This site asks a binder to satisfy two kinds of chemistry at once. One part of it is aromatic, with Y17, Y31, F34 and W99 on helices, and calls for nonpolar or aromatic partners. The other is crowded with positive charge, from K134, K137, R142 and K144, and calls for acidic or polar partners, while E130 sits among these cations and complicates any simple rule of charge. The target is a beta-lactamase from Dissulfuribacter thermophilus, shown here as what may be a single domain.

Target sequence: MFGLGVSQDYAKAAYWYQKAAEKEDPDAMYYLAFMYHLGHGVSQDYAKAFYWYQKAAEKGEPKAMNSLGSMYKLGHGVSQDYAKAVYWYRKAAELGDSWAMYHLGQMYENGQGVPQSYEKAVYWYRKAAELGNKTAKAKLQRDKKKY

The binder is an antibody Fv with a heavy chain (HC) and a light chain (LC), and residues are numbered sequentially along each chain.

Starting Fv, HC then LC: VH: EVKLEESGGGLVQPGGSMKLSCAASGFFISQYDIDWVRQSPEKGLEWVAEIIPEDDSVAIHYAESVKGRFTVSRDDSKSSVYLQMNSLRAEDTGIYYCSGNSYRYWGQGTLVTVSA VL: QVVLTQSPGIMSASPGEKVTITCSASSSVEWMYWFQQKPGTSPKLWIYSTSKLASGVPARFRGSGSGTSYSLTISRMEAEDAATYYCQQDDEPPETFGGGTKLEIK

Here is the predicted structure of the unmutated complex.
């Protein structure tokens, strides 16, 4: 697939992220995992995405922890497991990742891997919003009745 | 190194159409919210539209002044967000910015001039 | 919609001087954001969630306020702080910006 500079840039980016990830750069591990997750610059491959997210998360990368949570929630590259999804979202949230706070709020709102609690959902959405996460702010605005 | 780059601006007649592009690099366009903001000397900064990740989909919202005339779309394979502008008016003149991750990333802006 | 009124519209300050820019909202909002813009460049997020400094913002900047009254303060003016500052809210749709305060160095 050629003729579009963007497609070639993704393939070149995947090559360079692979090299950097093999040298244990946590950001490169995260972005390589994300490319496998969406099939950008490489063929989509949930197992490889899971592998590289796990490696990045073991290096303390909160974005990778958040993505691992989502893979467990959806059963992508691993069997679905809401308890493990909550575990990884909480770890990322405690490190200040606002998307993990948003996702943890969703887990509480829906009772997935934790007992349902609108109070705890709002708590985590507000923490994400306080960090400037616009998705969490929009969620709070739309769902004012629930809290 | 995160970059956003707008393109597609230029001169257009009233009633005309124009499509702006916002290309992202250093992050994937589907990770974060993207906002279109415009700026003119008379009105300053004006929010125009947003596309927000929500669960497994997106939420798209428009300023009332552009609703029904402007359409936001996203092409993940091209790492781009688009602003299709129809029925353009003189008051739509301005520099159009795309901004991402709750305003943490900004493009350089692209000038749109609507003039007879 | 929430109208944000900034005061003053333009001001000058000498190096070392304390600067205060205010933003008044037509109805209560929970968080205020501030952006810095220099001529020929795009806006930059400067202060988010009322009081938190964006990455790379000098510690001499402070954001404060609640309800309908918010402010951006520079404890000691530096020449590089000359810029236009905009407040913004996105708690009550639609998102709105203030008209800006142009801060000049004397």

All structures and all effects on binding described here are computed by a structure prediction model; none is measured. In the starting model, HC D35, HC E50 and LC E95 form salt bridges with target K134, HC F28 rests against Y31 and F34, and LC W31 lies over A129, E130 and K137. This Fv is the first reference.

The first design combines HC G26L, in CDR-H1, with LC D90S, in CDR-L3. The pair is predicted to be helpful and becomes the reference. G26 makes only slight contact with target Y31, whereas L26 reaches Y17. S90 gives up the salt bridge of D90 with K137 but keeps a hydrogen bond to that lysine. The new nonpolar contact is a plausible source of the gain, though the two edits are not separated.

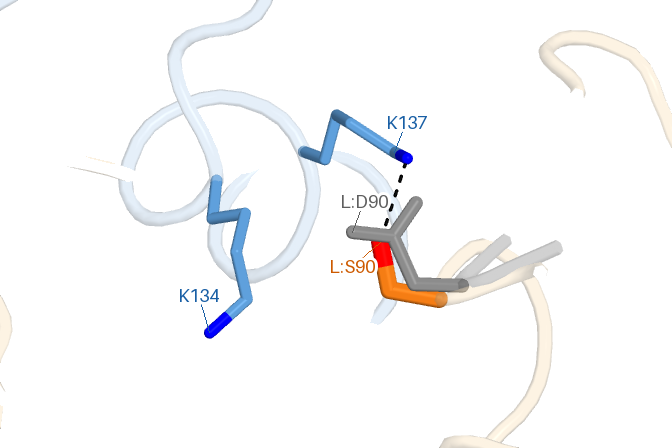
LC D90S, with the old side chain in gray, the new one in orange and target residues K134 and K137 in blue. These views use one predicted model apiece and draw its polar contacts as dashes; a bond that most other predictions lack is treated as absent in the text.

The next design carries HC L26I and HC D55W, the latter in CDR-H2. Together they are predicted to be harmless, and the reference stays. I26 turns from Y17 to Y31. D55 only grazes K73 and Q106, while W55 spreads over K73, Q106, M107, N110 and Q112. So much added contact without a predicted gain is not explained by the contacts themselves.

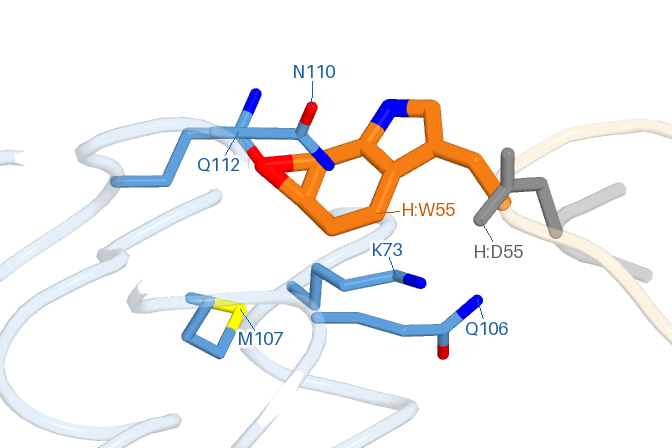
HC D55W beside target residues K73, Q106, M107, N110 and Q112.

HC L26G is then paired with HC I29L, both in CDR-H1. This design is predicted to be harmful and is set aside. G26 loses the contact with target Y17 and keeps only a light touch on Y31. Residue 29 has no lasting contact with the target as either isoleucine or leucine, so the missing side chain at 26 is the likelier cause.

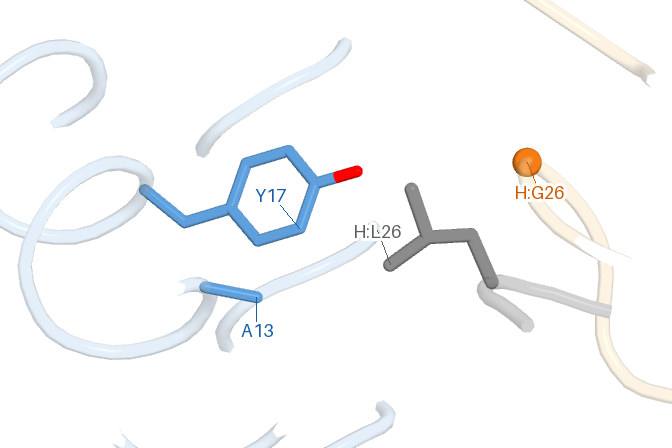
HC L26G, drawn with target residues A13 and Y17.

Another design reverses charge on both chains, with HC D35R in CDR-H1 and LC E95R in CDR-L3. It is predicted to be very harmful, and the reference is kept. D35 and E95 each form a salt bridge with target K134. Neither arginine is placed with confidence in the model, so its contacts cannot be read; repulsion between like charges is the probable reason.

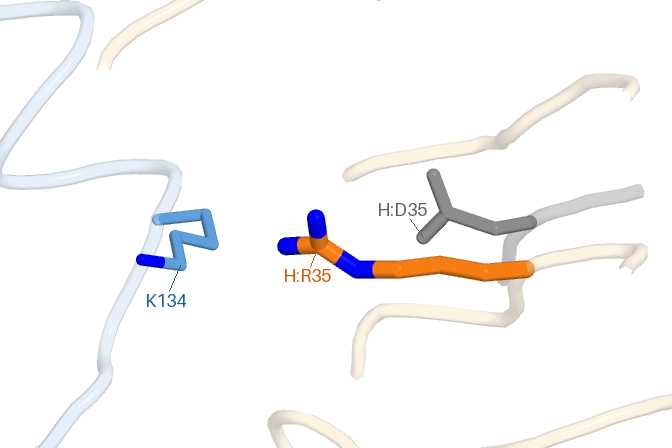
HC D35R near target residue K134.

HC S102G, in CDR-H3, comes with LC E92Q, in CDR-L3. The combination is predicted to be harmful and is not carried forward. The side chain of S102 hydrogen-bonds to the backbone of target G132 and K134, and glycine has no side chain to do so. Q92 also loses the hydrogen bond to Q141 and the salt bridge with K144 that E92 makes. Either loss could contribute.

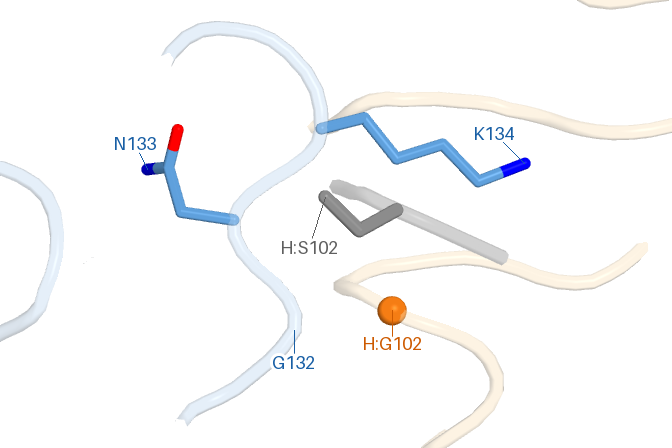
HC S102G, with target residues G132, N133 and K134.

HC F28P, in CDR-H1, is tested with HC D55E, in CDR-H2. The design is predicted to be harmful, so the reference is unchanged. F28 covers target F34, M35 and L38, but P28 meets only F34. E55 meanwhile gains a salt bridge with K73, which evidently does not compensate. The smaller nonpolar surface at 28 is the likely weakness.

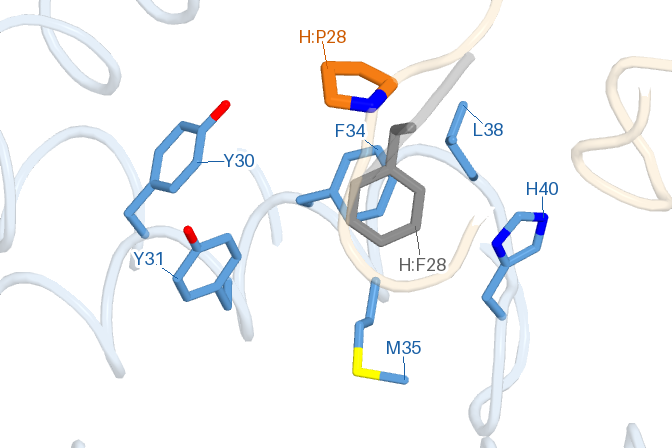
HC F28P among target residues Y30, Y31, F34, M35, L38 and H40.

HC E54Q, in CDR-H2, and LC E92T, in CDR-L3, are made together. They are predicted to be harmless, and the reference remains as it was. E54 has only a faint contact with target Y102, and Q54 has none that lasts. T92 loses the salt bridge with K144 and merely brushes Q141. The charge at LC 92 therefore seems dispensable here, which shifts some suspicion in the earlier S102G design toward S102.

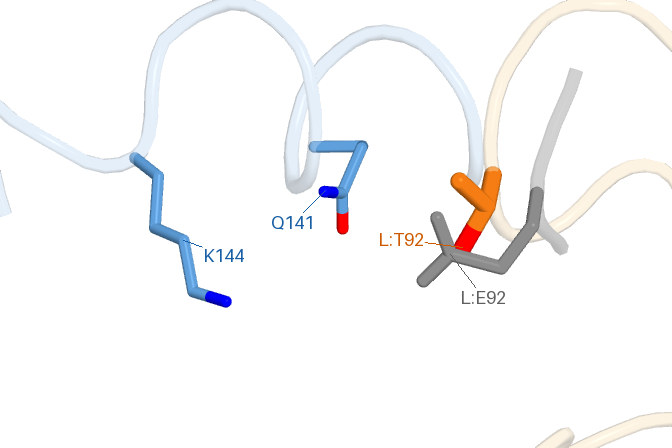
LC E92T, with target residues Q141 and K144.

HC R104L, in CDR-H3, joins LC D91N, in CDR-L3. This design is predicted to be harmful and is dropped. The side chain of R104 hydrogen-bonds to the backbone of target L131, and leucine cannot replace that bond. D91 forms a salt bridge with K137, while the neutral N91 has only a slight contact with Q141. Both edits remove a polar interaction, and the result does not divide the blame.

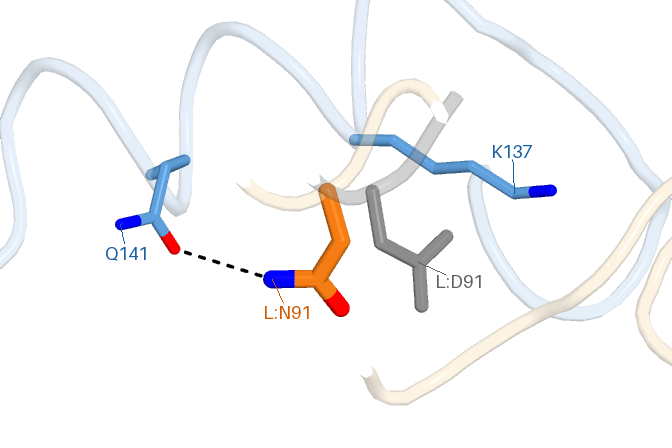
LC D91N, with target residues K137 and Q141.

Position 28 is revisited with HC F28M, alongside LC P93L in CDR-L3. The pair is predicted to be helpful and becomes the new reference. M28 keeps contact with target F34 and adds H37, though it leaves M35 and L38. L93 moves from Q141 to R142. Methionine is a sizeable nonpolar side chain, which may be why it suits this aromatic patch, but P93L could equally share the gain.

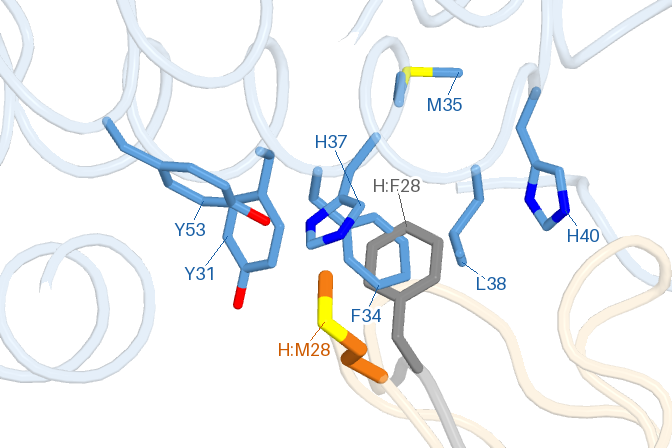
HC F28M among target residues Y31, F34, M35, H37, L38, H40 and Y53.

HC L26G returns, this time with LC W31L in CDR-L1. The design is predicted to be very harmful, and the reference holds. G26 again gives up target Y17 and most of its contact with Y31. L31 still covers A129 and K137 but loses R126. Since the drop is larger than when L26G accompanied I29L, the loss of the broad aromatic ring at LC 31 probably adds to the harm.

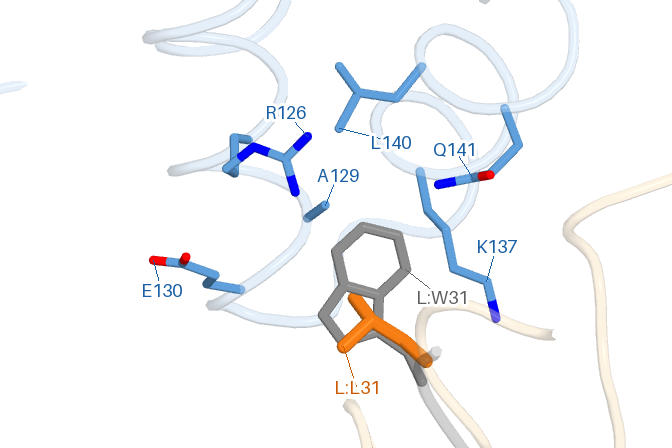
LC W31L, with target residues R126, A129, E130, K137, L140 and Q141.

Two neighbours in CDR-H2 change together, HC I52L and HC P53I. They are predicted to be helpful, and the design becomes the reference. L52, like I52, makes only light contacts, now including target K134 and A138. I53 stays against W99, and its backbone hydrogen-bonds to T135 as well as Y102. HC E54 also gains a salt bridge with K139. The larger nonpolar side chain at 53 may suit W99 better, although the separate contributions are unknown.

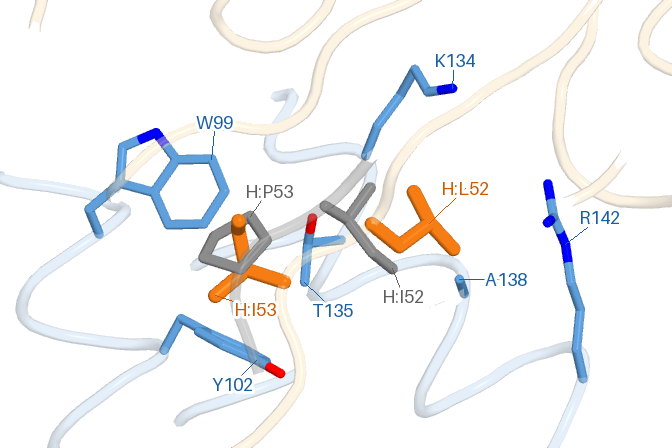
HC P53I and HC I52L, with target residues W99, Y102, K134, T135, A138 and R142.

HC L26I is tried again, now with LC S49R in CDR-L2. The outcome is predicted to be very harmful, and the reference is retained. I26 has only weak contacts with target Y17, Y31 and F34. R49 gains a salt bridge with E130 but loses the hydrogen bonds S49 makes to the backbone of A129, E130 and G132. As L26I was harmless beside D55W, the bulky, charged arginine is the stronger suspect.

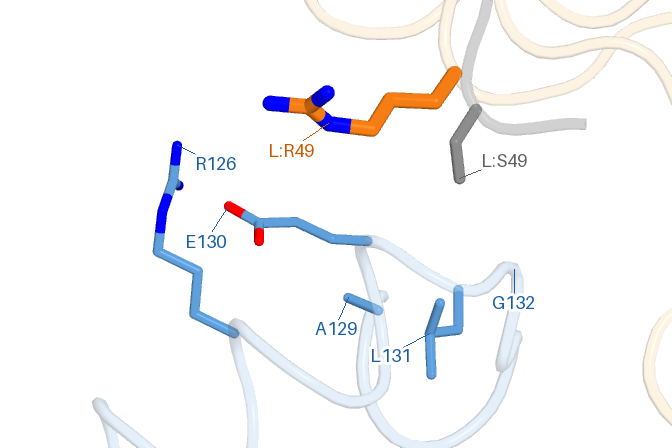
LC S49R, with target residues R126, A129, E130, L131 and G132.

HC Q31E, in CDR-H1, is combined with HC S102A, in CDR-H3. The design is predicted to be harmful and goes no further. E31 settles against target F34, while A102 loses the hydrogen bonds to the backbone of G132 and K134. The whole binding pose also shifts, which blurs any assignment. Still, alanine, like glycine before it, lacks the hydroxyl of serine, and both designs fare worse.

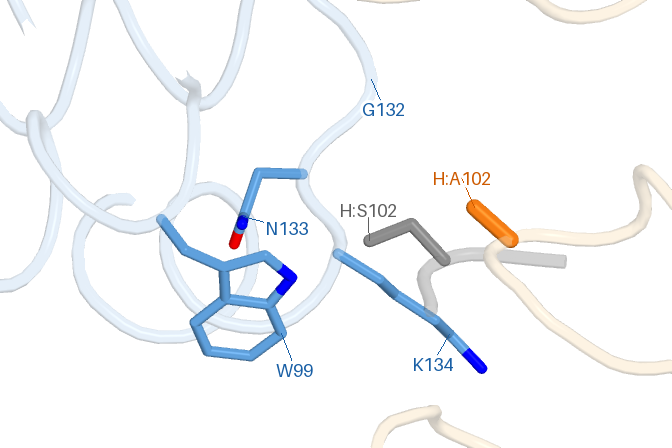
HC S102A, with target residues W99, G132, N133 and K134.

HC Y103L, in CDR-H3, accompanies LC Y33F, in CDR-L1. Together they are predicted to be harmful, and the reference stands. L103 still rests on target K134, as Y103 does. F33 keeps its contact with G132 but, without a hydroxyl, loses the hydrogen bond to the backbone there. That lost polar contact is a reasonable explanation, though Y103L is not excluded.

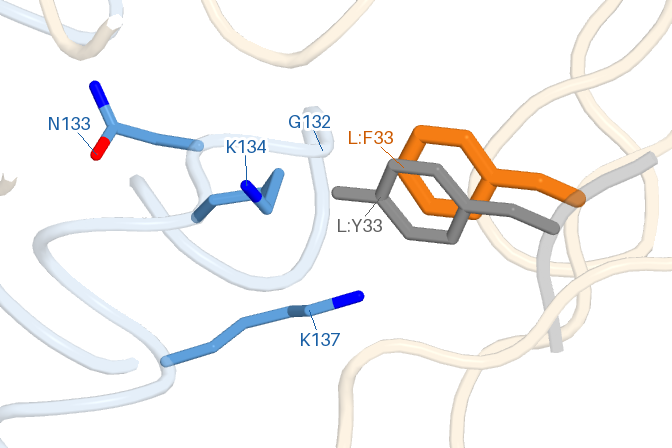
LC Y33F, with target residues G132, N133, K134 and K137.

LC Y33E and LC E92Y, in CDR-L1 and CDR-L3, form the next design. It is predicted to be helpful and replaces the reference. E33 gives up target G132 but forms a salt bridge with K137, so polar contact is exchanged rather than simply lost, as it is with phenylalanine. Y92 hydrogen-bonds to Q141 and K144 and lies against Q141, where E92 has no lasting contact in this reference. Both edits offer a plausible gain.

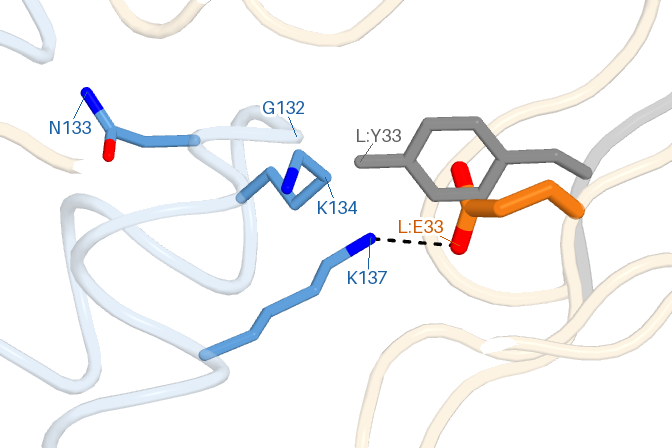
LC Y33E, with target residues G132, N133, K134 and K137.

This last design is the best overall, and is predicted to be a large improvement on the starting Fv. It carries HC G26L, F28M, I52L and P53I, with LC Y33E, D90S, E92Y and P93L.

Final Fv, HC then LC: VH: EVKLEESGGGLVQPGGSMKLSCAASLFMISQYDIDWVRQSPEKGLEWVAEILIEDDSVAIHYAESVKGRFTVSRDDSKSSVYLQMNSLRAEDTGIYYCSGNSYRYWGQGTLVTVSA VL: QVVLTQSPGIMSASPGEKVTITCSASSSVEWMEWFQQKPGTSPKLWIYSTSKLASGVPARFRGSGSGTSYSLTISRMEAEDAATYYCQQSDYLPETFGGGTKLEIK

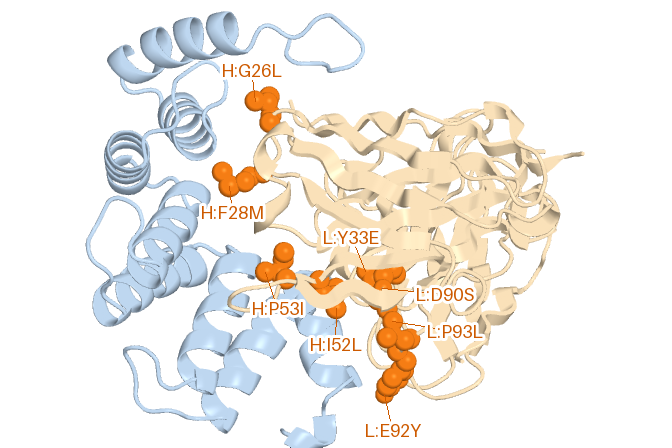
The whole final complex, with the target in pale blue, the binder in pale orange and the side chains that differ from the start as orange spheres.

What this target wants, as far as the predictions show, is acid over its lysines and nonpolar bulk over its aromatic helices. HC D35, HC E50 and LC E95 surround target K134, and the predictions favor keeping them acidic; reversing two of them together is among the worst changes. LC 33 is favored as glutamate facing K137, while phenylalanine, which can do neither job, appears in a harmful pair.

On the aromatic side, HC 26 favors leucine. Glycine there features in two harmful designs, and isoleucine gives mixed results that depend on its partner. HC 28 favors methionine or phenylalanine over proline, and HC 53 favors isoleucine against W99. LC W31 is best left as a broad aromatic.

Small polar side chains matter where the target exposes its backbone. HC S102 is worth keeping, since both glycine and alanine accompany a predicted loss, and LC S49 should not give way to arginine, even with E130 nearby. HC R104 also deserves caution, though it was changed only together with LC D91. HC 55 and LC 92 look more forgiving: tryptophan at the first and threonine at the second are harmless in their pairs, and tyrosine at LC 92 belongs to a helpful one. Because every design joins two edits, these preferences remain inferences, best tested one position at a time.